Side-chain substitutions in a minibinder against a Rubrivirga PIN-like protein

The target was a DUF5615 family PIN-like protein from Rubrivirga, possibly a single domain of it: MRVLLDENVPRKLKREFSSEHEVVTVQEHGWSGVLNGELLRAADAEFEAFVTLDRGIEYQQDRSRLTLRVVIIRAFSDKLEDLVPLAPSVQVALARLAPGGLAHVSG

The starting design was a minibinder of 73 residues: MAKITQDGPNAIRVKLHVKKVSYNIIYVGPDPEKRFKDALDDAKYIARKKGLDEEEVKEVEEEIRRAYEEYLQ

This is the structural model for those sequences.
Amino acid sequence: MRVLLDENVPRKLKREFSSEHEVVTVQEHGWSGVLNGELLRAADAEFEAFVTLDRGIEYQQDRSRLTLRVVIIRAFSDKLEDLVPLAPSVQVALARLAPGGLAHVSG
Amino acid sequence: MAKITQDGPNAIRVKLHVKKVSYNIIYVGPDPEKRFKDALDDAKYIARKKGLDEEEVKEVEEEIRRAYEEYLQ
């Protein structure tokens, strides 16, 4: 699955994804600083899923026309050591989500 | 109206339709009590962000708790 990691997700988290996924960060894709509304619309054209720490996505953005899957990670902190243990659940969420679906992942 | 169903061994699906709050979200994680607590917190969070007052937020909470009790049966 082609997966975009939001700017607030440490790039080293990419290492935790199975090789079947093509994981790219917002920074690596050249979209640093793009606001969530425009970011989600741009991501919908090129990616199958978006992974973020920003819970505001569900209420702030109209995703009804998008097929992009969204995974919100609910971690203790934004530090890599708190996100690595959640990577298996992120991949479970990616496997369960239909296009346009939303999941929350926690420990 | 709220409904909770199993969506695999480590996930629940929560469908919620109360006033301005309408969503269909999966909560994934190994601890079933943590999944429910996250879903409940999220429902209240979204309700507040959509402008529901605290009495309306309490109604949302009661709907989620009722749905969870039914799910556990």

In the starting complex, the binder's third strand paired with the target strand running from Leu102 to Val105, while binder Val28 rested against Ser89, Val92 and Ala93 of a target helix. The binder's first helix faced target Arg55, Glu58, Tyr59, Arg74 and His104.

All structures and outcomes here came from computer prediction, not from experiment. Each mutant was built on, and compared with, the best design so far, called the reference. Substitutions always refer to the binder.

Our calculations indicated that I46T, K49I and K50W together disfavored complex formation. In the binder's helix, Ile46 had leaned on target Glu58 and Lys49 on target Tyr59. Their shorter replacements only grazed the target, and position 50 made no lasting contact with either side chain. Binder Asp41 also lost its salt bridges to target Arg55 and Arg74. A looser fit along the helix may explain the result.

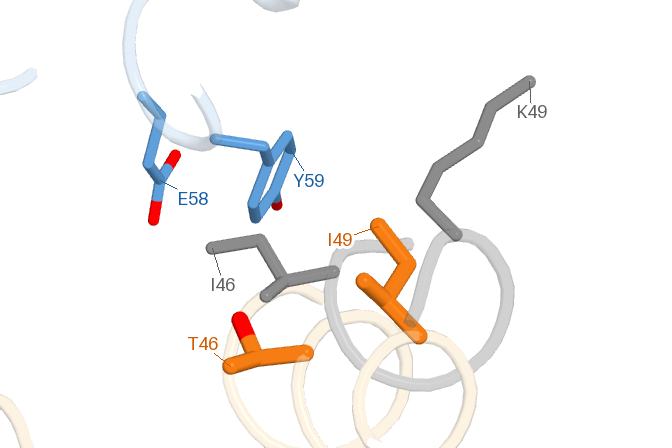
I46T and K49I near target Glu58 and Tyr59, with old side chains in gray, new ones in orange and target residues in blue. Dashes in these pictures mark polar contacts in a single prediction; a bond that most other predictions lack is treated as absent in the text.

One would expect the mutant carrying I26Q, V28L and D38G to bind far more weakly than the reference. No reliable complex emerged. Binder Ile26 and Val28 had supplied the backbone hydrogen bonds to target Leu102, His104 and Ser106, and binder Asp38 had paired with target Arg74. Isoleucine and valine branch near the backbone and suit strands, while glycine tends to destabilize helices, so any of the three could have contributed.

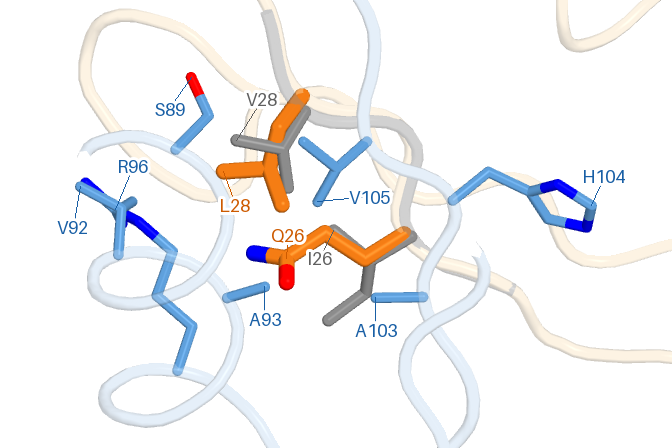
V28L and I26Q laid onto the reference pose, near target Ser89, Val92, Ala93, Arg96 and His104.

The predicted affinity of Y23K came out far ahead, and this mutant became the reference. Position 23, in the third strand, only brushed target Glu58 before and after. Elsewhere, binder Ile26 gained contact with target Arg96 and binder Ile46 with target Tyr59, while binder Asp42 lost its salt bridge to target Arg74. A positive charge near Glu58 may have helped, but the contacts did not explain so large a gain.

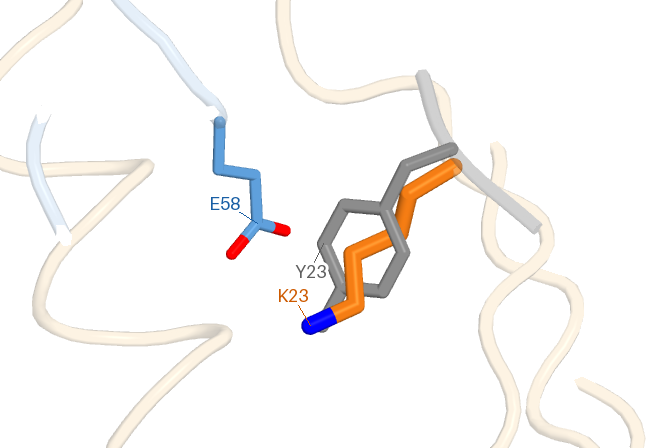
Y23K beside target Glu58.

For D7I, P9E and D42A combined, computed affinity was much lower. Binder position 7 kept its backbone hydrogen bond to target Arg96, and loop position 9 stayed clear of the target. In the helix, Asp42 had lain against and hydrogen-bonded to target His104, despite the nearby negative charge of target Glu58. Alanine gave up both His104 contacts, a plausible but unisolated cause.

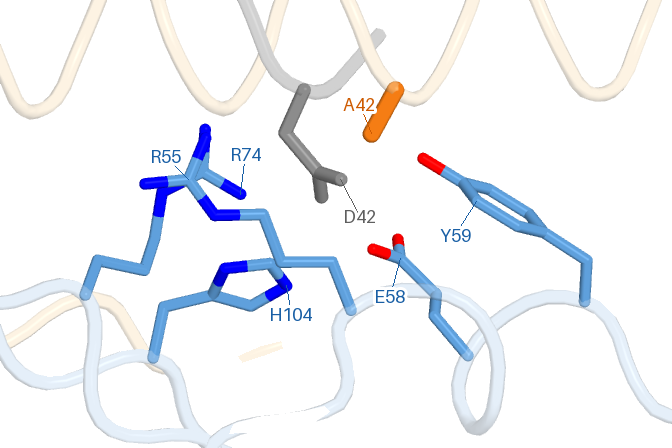
D42A among target Arg55, Glu58, Tyr59, Arg74 and His104.

Our calculations indicated that Y27N strongly disfavored complex formation. Binder Tyr27, in the middle of the pairing strand, had rested on target His104. With asparagine the binder could not be placed with any certainty, suggesting that a small amide was a poor substitute for the broad ring.

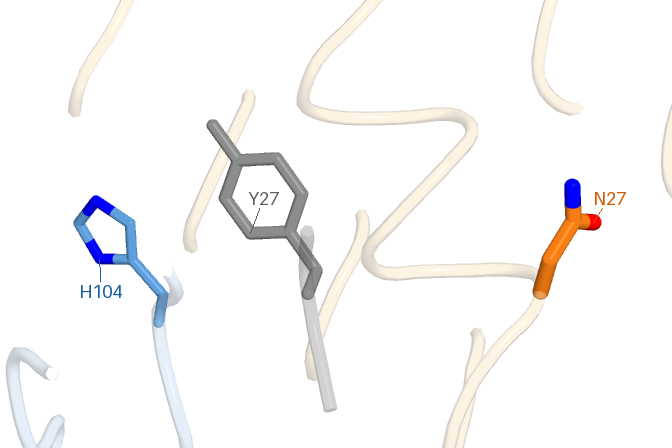
Y27N laid onto the reference pose, beside target His104.

The mutant with Y27F, Y45D and K49H was expected to bind more tightly, and it became the reference. Binder Phe27 preserved the contact with target His104, so the tyrosine hydroxyl appeared dispensable. His49 took over from lysine against target Tyr59, whereas Asp45 gave up the old tyrosine's packing against target Arg55 and Tyr59. Binder Asp41 lost both salt bridges, which were evidently not essential. The contacts did not reveal the source of the gain.

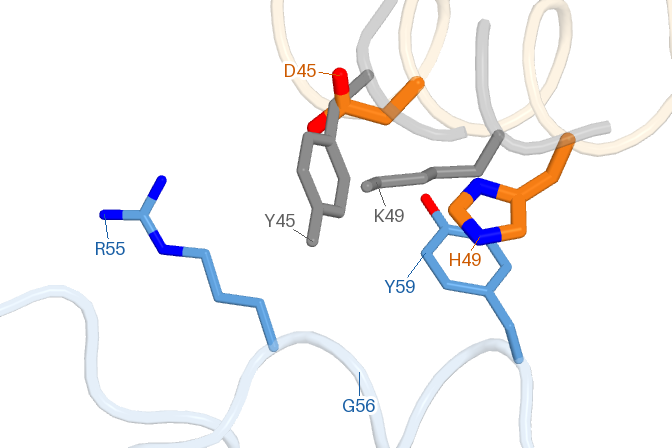
Y45D and K49H near target Arg55, Gly56 and Tyr59.

The modelled affinity of D42T fell behind that of the reference. Threonine escaped the repulsion from target Glu58 and hydrogen-bonded to target Arg74, and binder Lys23 formed a salt bridge with Glu58. However, position 42 no longer lay against target His104, a loss that may have outweighed these gains.

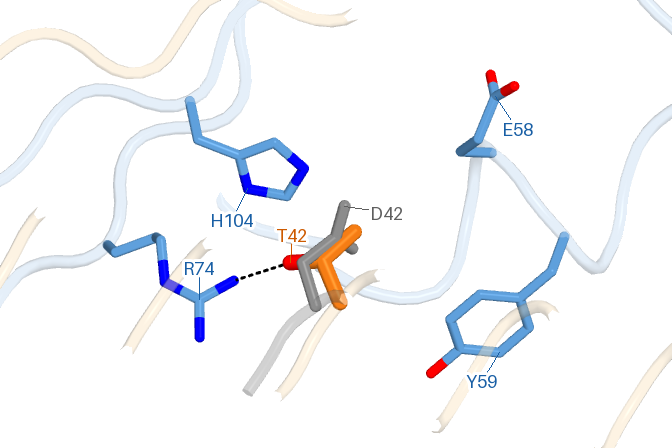
D42T among target Glu58, Tyr59, Arg74 and His104.

With A11L, N24H and K34R, predicted affinity was far lower. Leu11, in the binder's second strand, reached target Arg96, which alanine had not. His24 lost asparagine's faint contact with target Leu102. In the helix, Arg34 kept lysine's contact with target Ser106 and added a hydrogen bond to the backbone of target Arg74. These mostly added contacts left the decline unexplained.

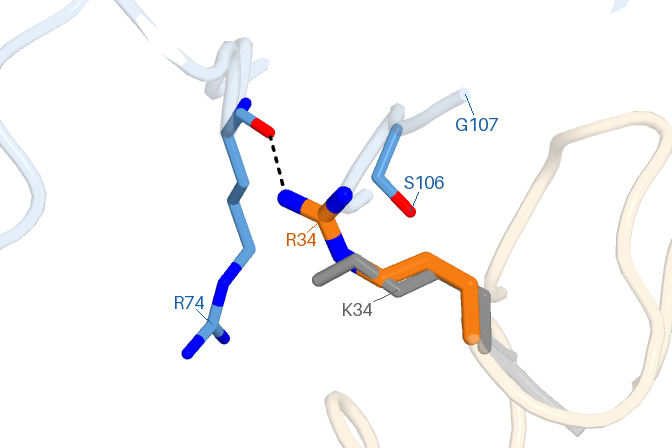
K34R near target Arg74, Ser106 and Gly107.

Our calculations indicated that G8W, G29Y and D38E together strongly disfavored complex formation. No dependable binding mode was found. The two binder glycines had sat at the margins of the site, Gly8 by target Arg96 and Gly29 by target Ser89 and Ser106. Large rings there may have crowded the target or strained the backbone. Glutamate kept the charge of Asp38, but its extra length may have disturbed the links to target Arg74 and Ser106.

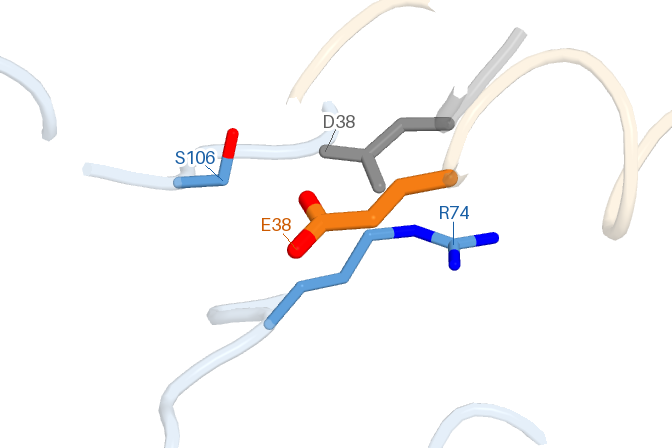
D38E laid onto the reference pose, near target Arg74 and Ser106.

One would expect I25V to bind about as tightly as the reference, which was retained. Valine, one carbon smaller, still met target Leu102, although binder Ile26 lost contact with target Arg96. Either branched hydrophobic residue seemed adequate at this strand position.

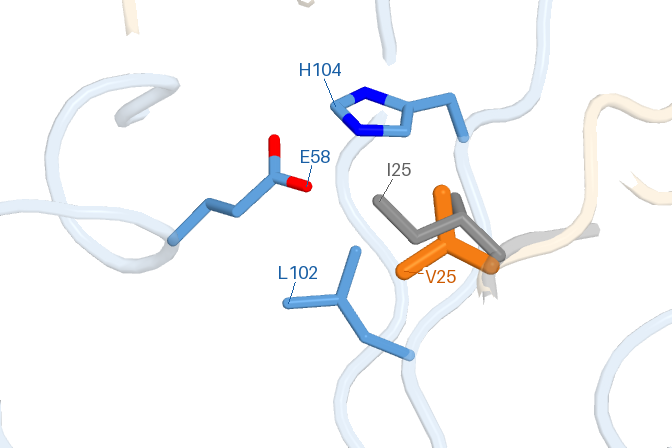
I25V near target Glu58, Leu102 and His104.

The computed affinity of the P30H, K34S and D42K mutant came out far behind. In the binder's loop, His30 exchanged proline's packing against target Gly107 for a backbone hydrogen bond, while Ser34 lost lysine's contact with target Ser106. Lys42 still touched target His104, formed a salt bridge with Glu58 and hydrogen-bonded to Tyr59, but it brought positive charge close to Arg74. Reversing the charge may simply have traded one repulsion for another, though the other substitutions could also have been responsible.

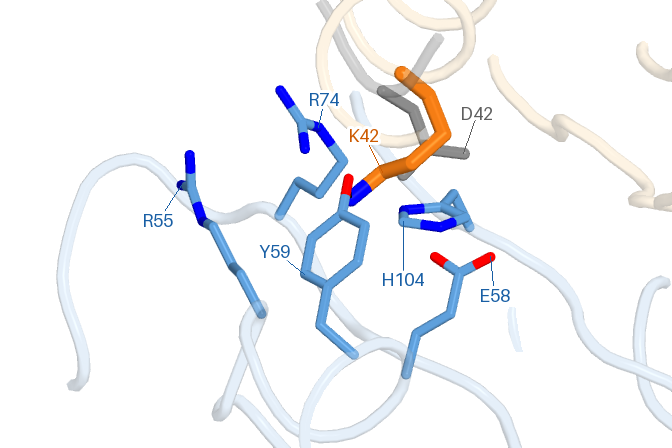
D42K among target Arg55, Glu58, Tyr59, Arg74 and His104.

For D42N, predicted affinity was similar, and the reference stood. Asparagine removed the repulsion from target Glu58 and hydrogen-bonded to both Glu58 and His104. Unlike threonine, it kept a link to His104, which may be why it was tolerated.

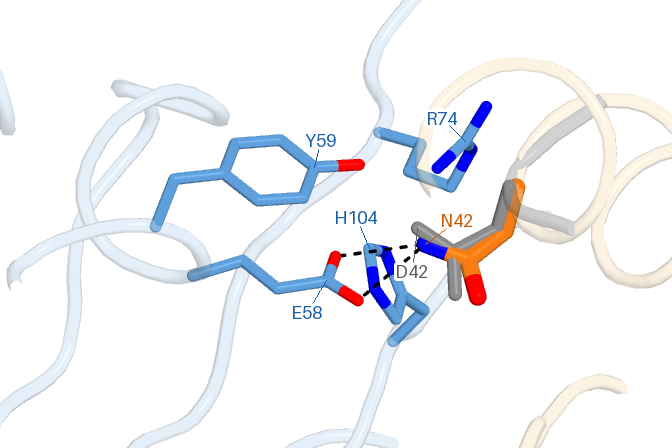
D42N among target Glu58, Tyr59, Arg74 and His104.

Our calculations indicated that F27H strongly disfavored complex formation. Where phenylalanine had covered target His104, histidine yielded no trustworthy complex. Aromatic character alone was apparently insufficient, perhaps because this ring is smaller and more polar.

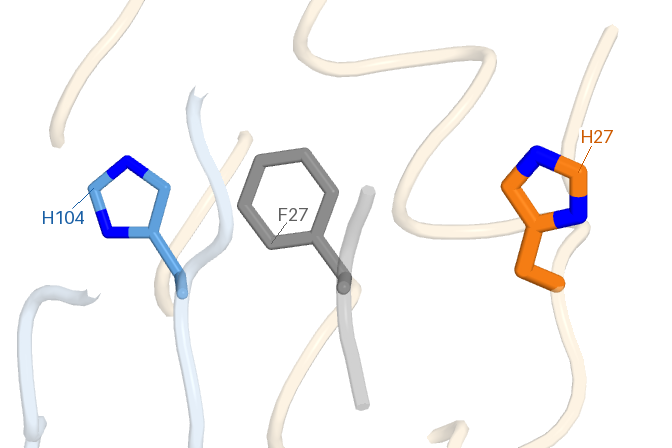
F27H laid onto the reference pose, beside target His104.

F27T would be expected to bind far more weakly than the reference. Again the binder found no well-defined position. Threonine suits strands, so the likelier problem was the missing ring against target His104, as with asparagine.

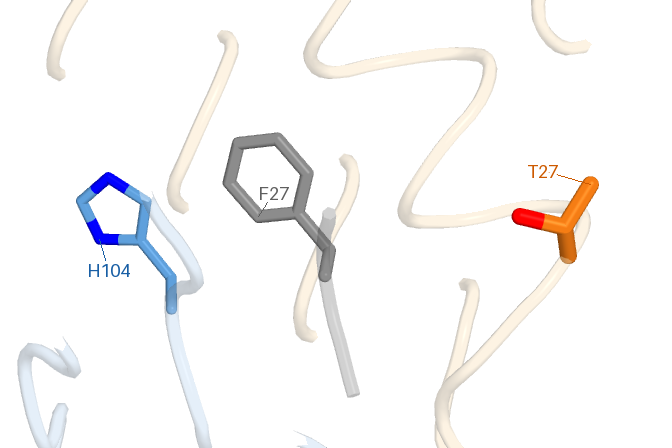
F27T laid onto the reference pose, beside target His104.

The predicted affinity of the A11I, F27Y and D38T mutant came out ahead, making it the reference. Binder Ile11 reached target Val92 and Arg96, and the restored Tyr27 stayed against target His104. Thr38 gave up aspartate's salt bridge to target Arg74 and hydrogen bond to Ser106, but nestled against Arg74 and His104. Binder Asp42 also regained its hydrogen bond to His104. Fuller packing may have helped, although no single substitution could be credited.

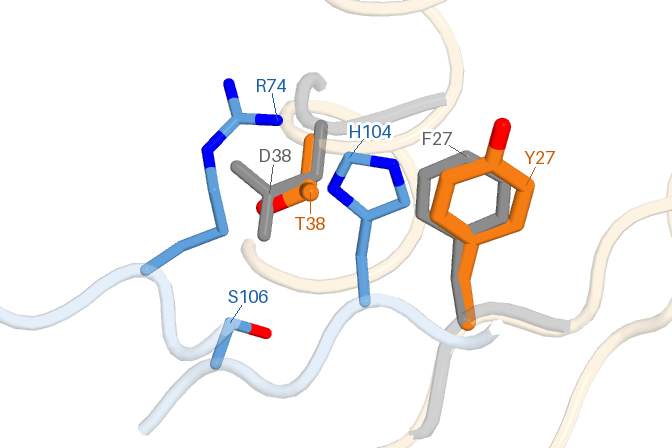
D38T and F27Y near target Arg74, His104 and Ser106.

For I11A, I26L and D53S together, computed affinity was similar, so the reference stayed. Binder Ala11 lost the contacts with target Val92 and Arg96, suggesting that they had not been decisive. Leu26 reproduced isoleucine's packing against target Arg96, Leu97 and Ala103 and its backbone hydrogen bonds. Loop position 53 remained away from the target.

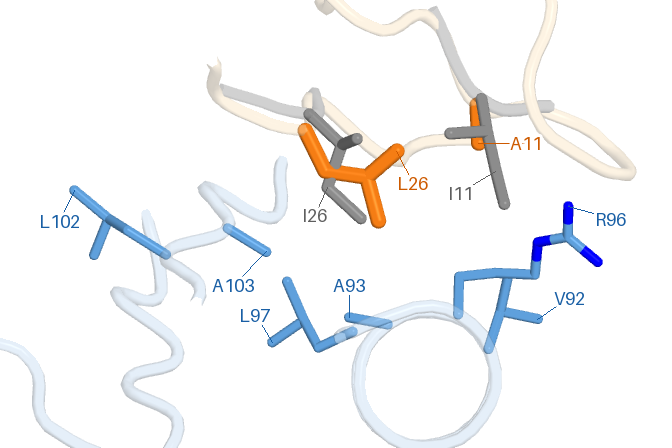
I26L and I11A near target Val92, Ala93, Arg96, Leu97, Leu102 and Ala103.

The best design carried A11I, Y23K, D38T, Y45D and K49H. Its interface was modelled with confidence, and it was predicted to bind far better than the starting design: MAKITQDGPNIIRVKLHVKKVSKNIIYVGPDPEKRFKTALDDAKDIARHKGLDEEEVKEVEEEIRRAYEEYLQ

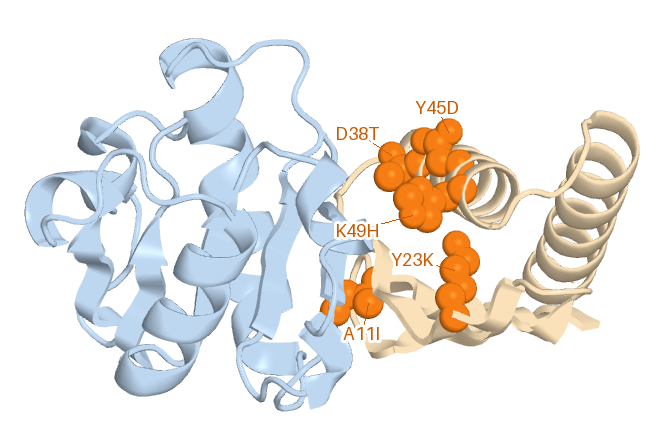
The final complex, with the target in pale blue, the binder in pale orange and side chains that differ from the start as orange spheres.

The predictions favored a binder that pairs a strand with target Leu102 through Ser106, using the backbone of positions 26 and 28. Hydrophobic side chains suited this strand: isoleucine or valine at 25, isoleucine or leucine at 26, and valine at 28. The clearest preference was for tyrosine or phenylalanine at 27, against target His104, where smaller polar residues are best avoided. Lysine at 23, near target Glu58, was strongly favored over tyrosine.

Along the binder's helix, the predictions favored aspartate or asparagine over threonine at 42, also beside target His104. Thr38 against target Arg74, and Ile46 and His49 against target Tyr59, belonged to the best design but were never tested singly. Bulky replacements for binder Gly8 and Gly29 and lysine at 42 appeared only in poorly performing combinations and warrant caution. Added salt bridges and hydrogen bonds did not by themselves signal higher predicted affinity.